User: What chemical problem does a minibinder face on this XRE family transcriptional regulator from Alphaproteobacteria?

Target: MEIREIFAHNLRAARQARGLSQEELAHRADIDRTYISSLERRVYGASIDVVDRLASVLEMEASDLLKRPTVGNRLPSAEPPKPDK

Starting binder: SSRHTLRVIDKALYAISKEAGIDKDVVDDILDNVLEAVEEYGLNPKAIANVLKKAGVDAKKLLKIYEKRRPEIKKKSPEAAKILDEVLKIAAQ

The two are predicted to dock like this:
Amino acid sequence: MEIREIFAHNLRAARQARGLSQEELAHRADIDRTYISSLERRVYGASIDVVDRLASVLEMEASDLLKRPTVGNRLPSAEPPKPDK
Amino acid sequence: SSRHTLRVIDKALYAISKEAGIDKDVVDDILDNVLEAVEEYGLNPKAIANVLKKAGVDAKKLLKIYEKRRPEIKKKSPEAAKILDEVLKIAAQ
Repeated sequence: MEIREIFAHNLRAARQARGLSQEELAHRADIDRTYISSLERRVYGASIDVVDRLASVLEMEASDLLKRPTVGNRLPSAEPPKPDK
Repeated sequence: SSRHTLRVIDKALYAISKEAGIDKDVVDDILDNVLEAVEEYGLNPKAIANVLKKAGVDAKKLLKIYEKRRPEIKKKSPEAAKILDEVLKIAAQ
């Protein structure tokens, strides 16, 4: 599993565990919802600063968002992102 | 800019869907599909409308809510309002 897939999986799982929509997370992190969507759909990678900001809002360590998911968590998104045109 | 237009469209669709009572996780999924359609086909009203039709939303209700919000949306982006007019007209057919 590539790091973008790990991050996208962990971000979505952590957000959903807190009952937050993408819009609600975006508002708390001062990030646009379309960017949150792109991260969770693995279209873009996040900078270290963005990972840290999202982790802070989710009350997690940045390293936890980058950690390979354990068995029994939600399955990672199975579809690879479409290539940029 | 097309990024500004997309942002206005995204926020407008989020707001009208929430006011229509659509569950927030369902709205996220619909808008993810809208973003994918824009990535594939551009700001194409037919492509976006097809996403809404496939989602099974009450497009006539969404259109009614949109009509109330249209002046503020047009003020932010005349292009976004033009696209949304066509999107919701197609979706409500």

Expert: The site is largely helical and polar, with arginines, acidic side chains and small hydroxyl groups close together. A binder must make up for the water it displaces from them. Every structure and outcome here is a prediction, with no measured affinity behind it.

The starting design, our initial reference, meets the site with its first two helices. Each variant is built on the reference, the best design so far, and compared with it.

User: What happens with leucine 31 to methionine plus glutamate 36 to lysine?

Expert: Both sit on binder helix 2, where Leu31 rests against target Arg33 and Glu36 against target Arg41. The pair is predicted to be harmless, and the reference stays. Met31 only grazes Arg33, binder Tyr14 gains contact with that arginine, and Lys36 still lies against Arg41. Charge at position 36 seems to matter little.

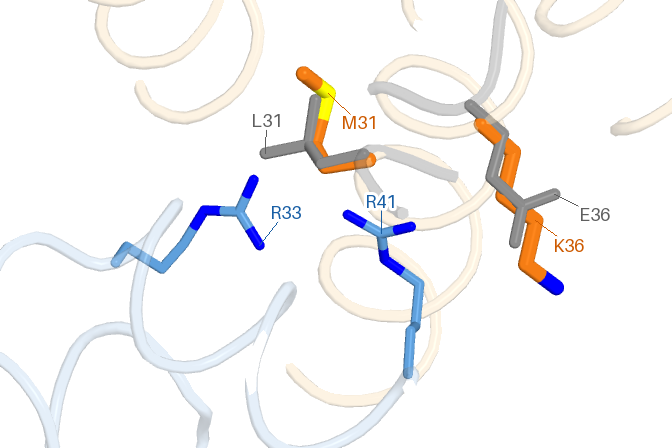
Leucine 31 to methionine and glutamate 36 to lysine, with old side chains gray, new ones orange, and target Arg33 and Arg41 blue. Only one of the repeated predictions is pictured each time, with dashes for its possible hydrogen bonds; a bond that most other predictions lack is treated as absent in the text.

User: And leucine 35 to phenylalanine with glutamate 40 to serine?

Expert: On helix 2, Leu35 touches target Thr34, while Glu40 has no lasting target contact. This variant ranks worse. It cannot be placed reliably on the target. The ring may be too bulky beside Thr34, but the effects of the two changes cannot be separated.

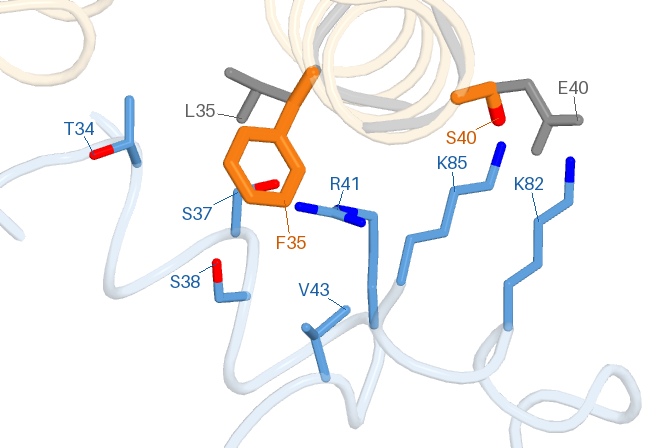
Leucine 35 to phenylalanine and glutamate 40 to serine, overlaid on the reference pose near target Thr34, Ser37 and Arg41.

User: What about histidine 4 to lysine and lysine 61 to leucine?

Expert: Neither His4 on helix 1 nor Lys61 on helix 4 steadily touches the target. The variant ranks about level and is not kept. The new side chains also stay clear, which probably explains the indifference, although binder Lys11 switches its salt bridge from target Glu23 to target Asp32.

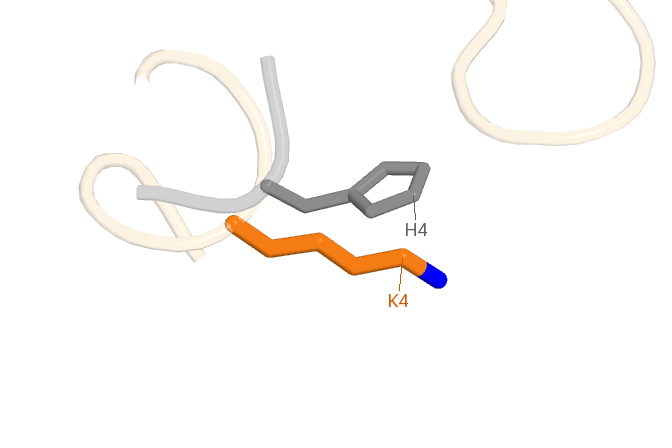
Histidine 4 to lysine, with no target residue near enough to draw.

User: How does glutamate 39 to arginine fare?

Expert: Glu39, on helix 2, forms a salt bridge with target Arg41. The change is predicted to impair binding. No dependable pose emerges, plausibly because an attraction gives way to repulsion between positive side chains.

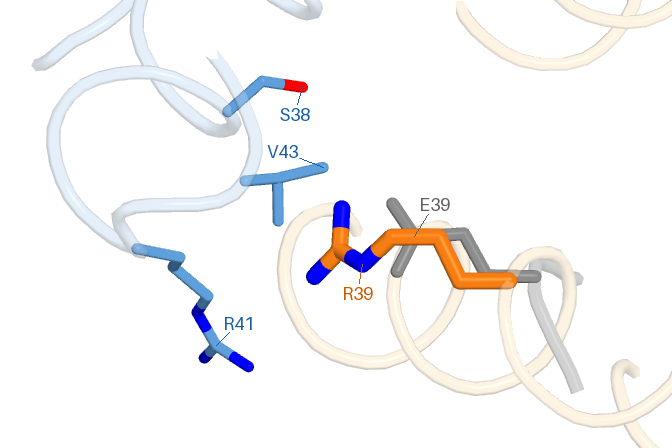
Glutamate 39 to arginine beside target Ser38, Arg41 and Val43.

User: And leucine 31 to glutamine?

Expert: Leu31 offers a nonpolar surface to target Arg33. Glutamine underperforms in silico, and its placement is uncertain. Since methionine is tolerated, the position may need a hydrophobic side chain, which can lie along the hydrocarbon stretch of an arginine.

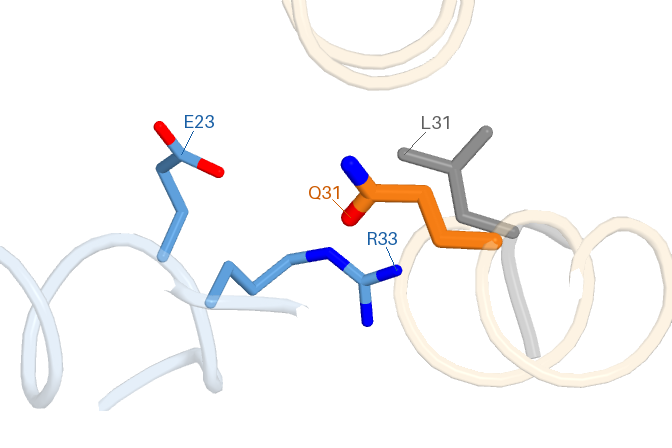
Leucine 31 to glutamine near target Glu23 and Arg33.

User: What does aspartate 28 to tryptophan do?

Expert: From helix 2, Asp28 forms a salt bridge with target Arg15, nestles against target Ser21 and Gln22, and hydrogen bonds to the Gln22 backbone. The change is predicted to be harmful. The complex has no well-defined arrangement, and a large neutral ring presumably cannot replace a compact carboxylate that satisfies both a charge and a backbone group.

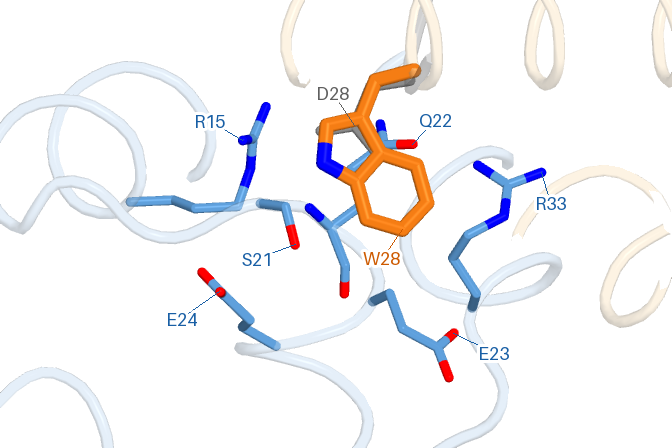
Aspartate 28 to tryptophan, overlaid on the reference pose near target Arg15, Ser21 and Gln22.

User: And the binder's aspartate 32 to leucine?

Expert: This helix 2 aspartate pairs with target Arg12 and Arg33, hydrogen bonds to target Ser37 and touches target Arg41. The variant ranks worse, with no trustworthy pose. Leucine is similar in shape, so the likely loss is the charge and hydrogen bonding of the carboxylate.

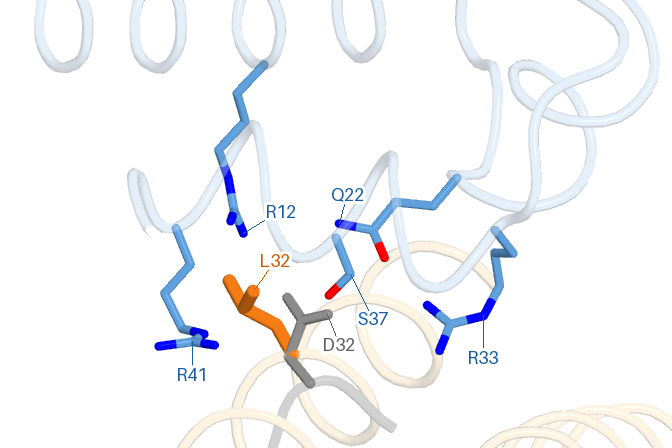
Aspartate 32 to leucine among target Arg12, Arg33, Ser37 and Arg41.

User: What about glutamate 36 to valine?

Expert: Glu36 leans on target Arg41 without forming a salt bridge. Valine is predicted to be harmless, leaving the reference in place. It keeps the same contact, as lysine does, which suggests that this position needs no particular charge despite its arginine neighbour.

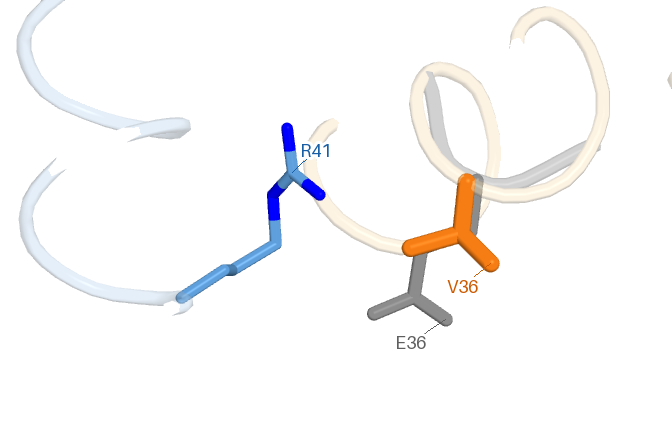
Glutamate 36 to valine beside target Arg41.

User: How about lysine 24 to glutamine with leucine 31 to tyrosine?

Expert: Lys24, on helix 2, hydrogen bonds to the backbone of target Gly19, touches target Ser21 and forms a salt bridge with target Glu24. Leu31 adjoins target Arg33. Together the changes underperform in silico, and the binding geometry is unresolved. The lost charge, the larger ring or both could be responsible.

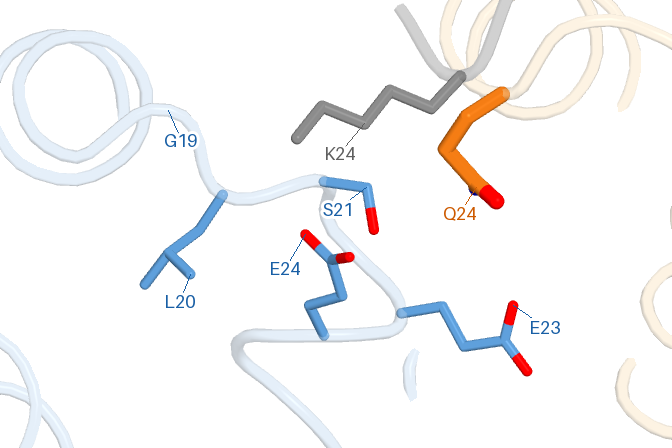
Lysine 24 to glutamine near target Gly19, Ser21 and Glu24.

User: And valine 27 to isoleucine with leucine 35 to aspartate?

Expert: Both are on helix 2, where Val27 makes no persistent target contact and Leu35 meets target Thr34. This variant ranks far better and becomes the reference, carrying both changes forward.

Asp35 keeps the Thr34 contact and adds a salt bridge to target Arg33 and a hydrogen bond to target Ser37, while Ile27 stays off the target. Elsewhere, binder Arg7 loses its close packing with target Asp32, and binder Asp10 comes near the like charge of target Glu23. A small acid plausibly suits this polar patch better than leucine or phenylalanine, but no variant separates its contribution from that of Ile27.

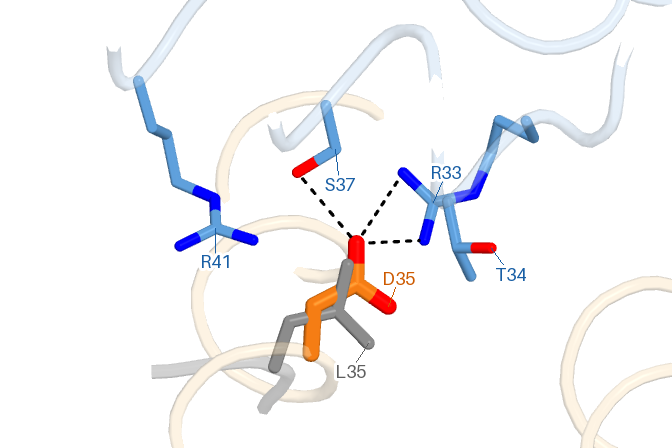
Leucine 35 to aspartate with target Arg33, Thr34, Ser37 and Arg41.

User: What happens with aspartate 25 to phenylalanine?

Expert: Asp25, on helix 2, only brushes target Gln16. The change is predicted to improve binding and joins the reference. Phe25 settles against target Gly19 and Leu20, so the gain probably comes from covering loop surface that the aspartate leaves unused.

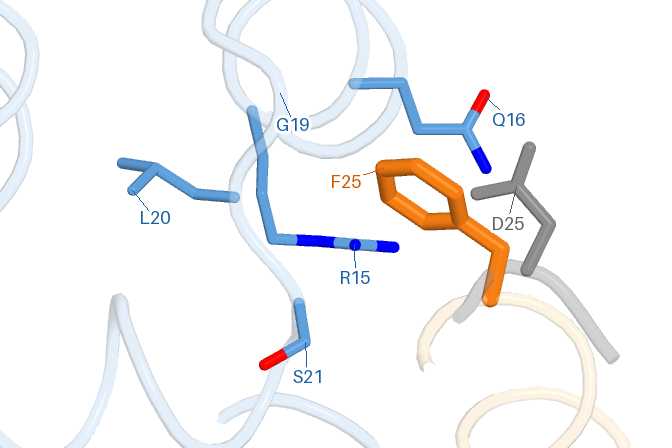
Aspartate 25 to phenylalanine near target Gln16, Gly19 and Leu20.

User: How does glutamate 39 to arginine fare on this reference?

Expert: Glu39 still pairs with target Arg41. The variant again ranks worse. Arg39 touches target Val43 but sits close to the positive charge of Arg41, while binder Glu36 picks up a salt bridge to Arg41. These new contacts apparently do not make up for the charge reversal.

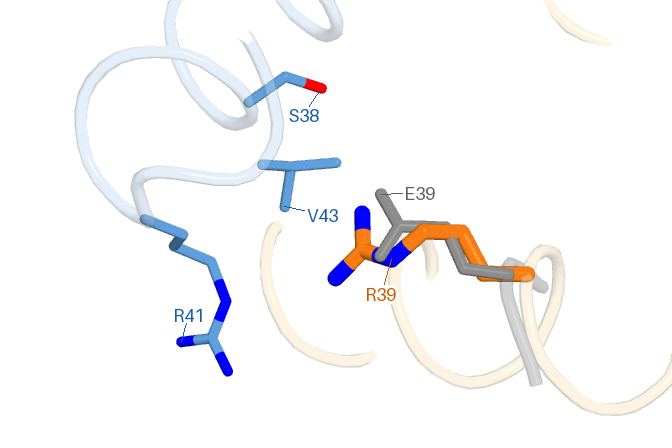
Glutamate 39 to arginine with target Ser38, Arg41 and Val43.

User: And serine 17 to methionine?

Expert: Ser17, on helix 1, has no stable contact with the target. Methionine outperforms it in silico and is carried into the reference. Met17 has no steady target partner either, so the contacts do not explain the gain.

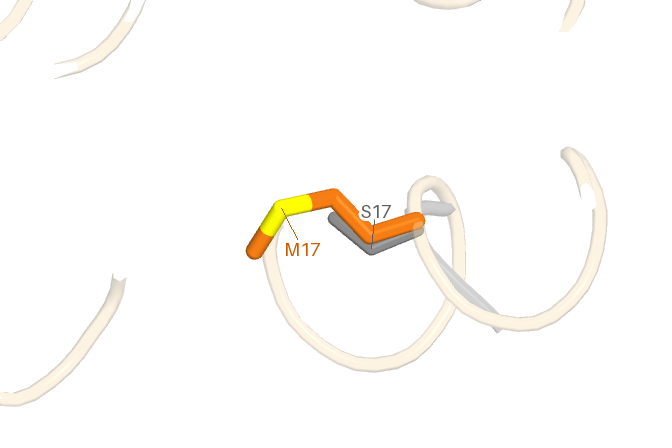
Serine 17 to methionine, with no target residue within drawing range.

User: What about lysine 24 to tyrosine with leucine 31 to aspartate?

Expert: Lys24 engages target Gly19, Ser21 and Glu24, and Leu31 lies against target Arg33. The pair ranks far worse and yields no credible pose. Tyrosine cannot keep the salt bridge to Glu24, and aspartate removes hydrophobic surface, even though it might seem a natural partner for Arg33. Either change could account for the drop.

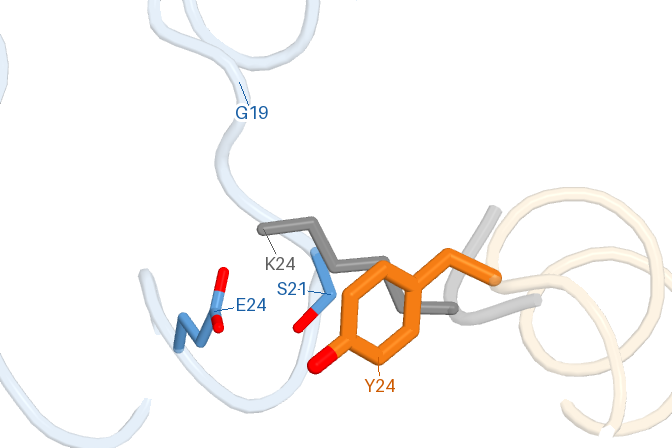
Lysine 24 to tyrosine, overlaid on the reference pose near target Gly19, Ser21 and Glu24.

User: And glutamate 40 to lysine?

Expert: Glu40 has no regular partner on the target. The ranking is essentially unchanged, so the reference stands. Lys40 finds no partner either, which likely explains why a charge reversal is tolerated here but not at neighbouring position 39.

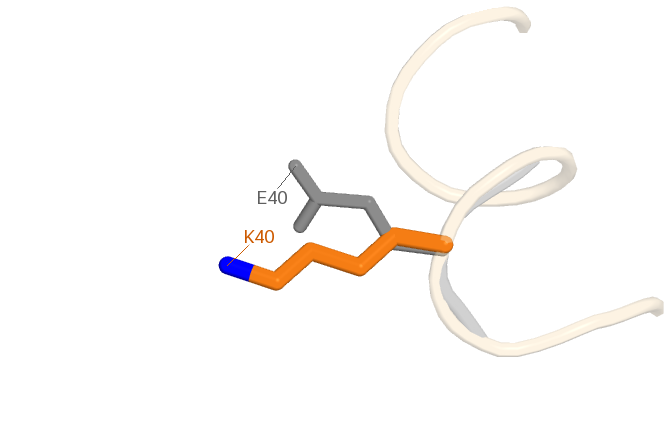
Glutamate 40 to lysine, with no target residue close enough to show.

User: What does aspartate 10 to arginine do?

Expert: On helix 1, Asp10 forms a salt bridge with target Arg33 and touches target Thr34, while lying near negatively charged target Glu23. The change is predicted to be very harmful, and the binder's position becomes uncertain. Any relief near Glu23 is probably outweighed by setting a positive charge against Arg33.

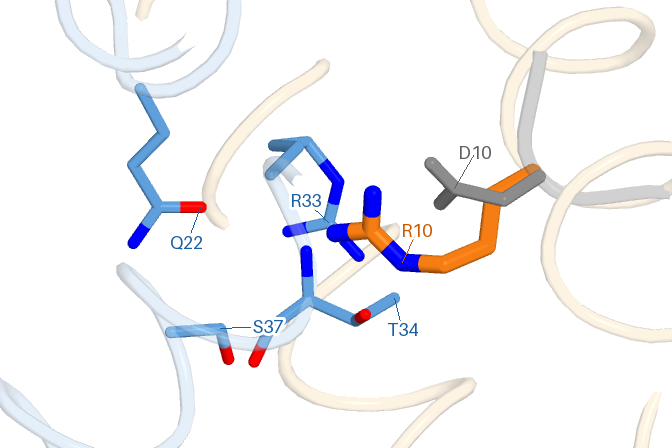
Aspartate 10 to arginine, overlaid on the reference pose near target Gln22, Arg33, Thr34 and Ser37.

User: Which design ranks best overall, and what does this target want?

Expert: The best design is: SSRHTLRVIDKALYAIMKEAGIDKFVIDDILDNVDEAVEEYGLNPKAIANVLKKAGVDAKKLLKIYEKRRPEIKKKSPEAAKILDEVLKIAAQ

It combines serine 17 to methionine, aspartate 25 to phenylalanine, valine 27 to isoleucine and leucine 35 to aspartate. It ranks far better than the start, and its interface is predicted with confidence.

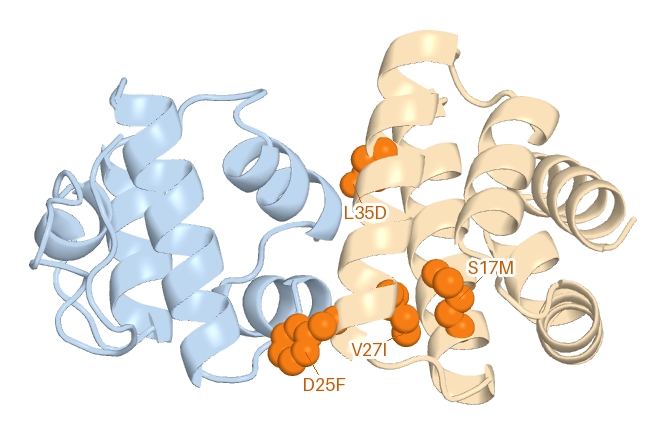
The final complex, with the target pale blue, the binder pale orange and side chains that differ from the start as orange spheres.

The predictions favor acidic binder side chains facing the target's arginines: Asp28 at Arg15, Asp32 at Arg12, Asp10 and Asp35 at Arg33, and Glu39 at Arg41. The helix 2 aspartates also hydrogen bond to target Gln22 or Ser37. In return, binder Arg7, Lys11 and Lys24 supply positive partners for target Asp32, Glu23 and Glu24, respectively, though none is changed on its own.

They also favor hydrophobic side chains at particular binder positions: Leu31 against target Arg33, and Phe25 on the target loop at Gly19 and Leu20. Binder Met17 is predicted to help for reasons the interface does not reveal, while positions 4, 36, 40 and 61 tolerate the changes tried.

The predictions argue against positive charge at binder positions 10 and 39, hydrophobic replacements for the aspartates at 28 and 32, and a polar side chain at 31. Less certainly, because the evidence comes from paired changes, they disfavor replacing Lys24 or putting a bulky ring at 35.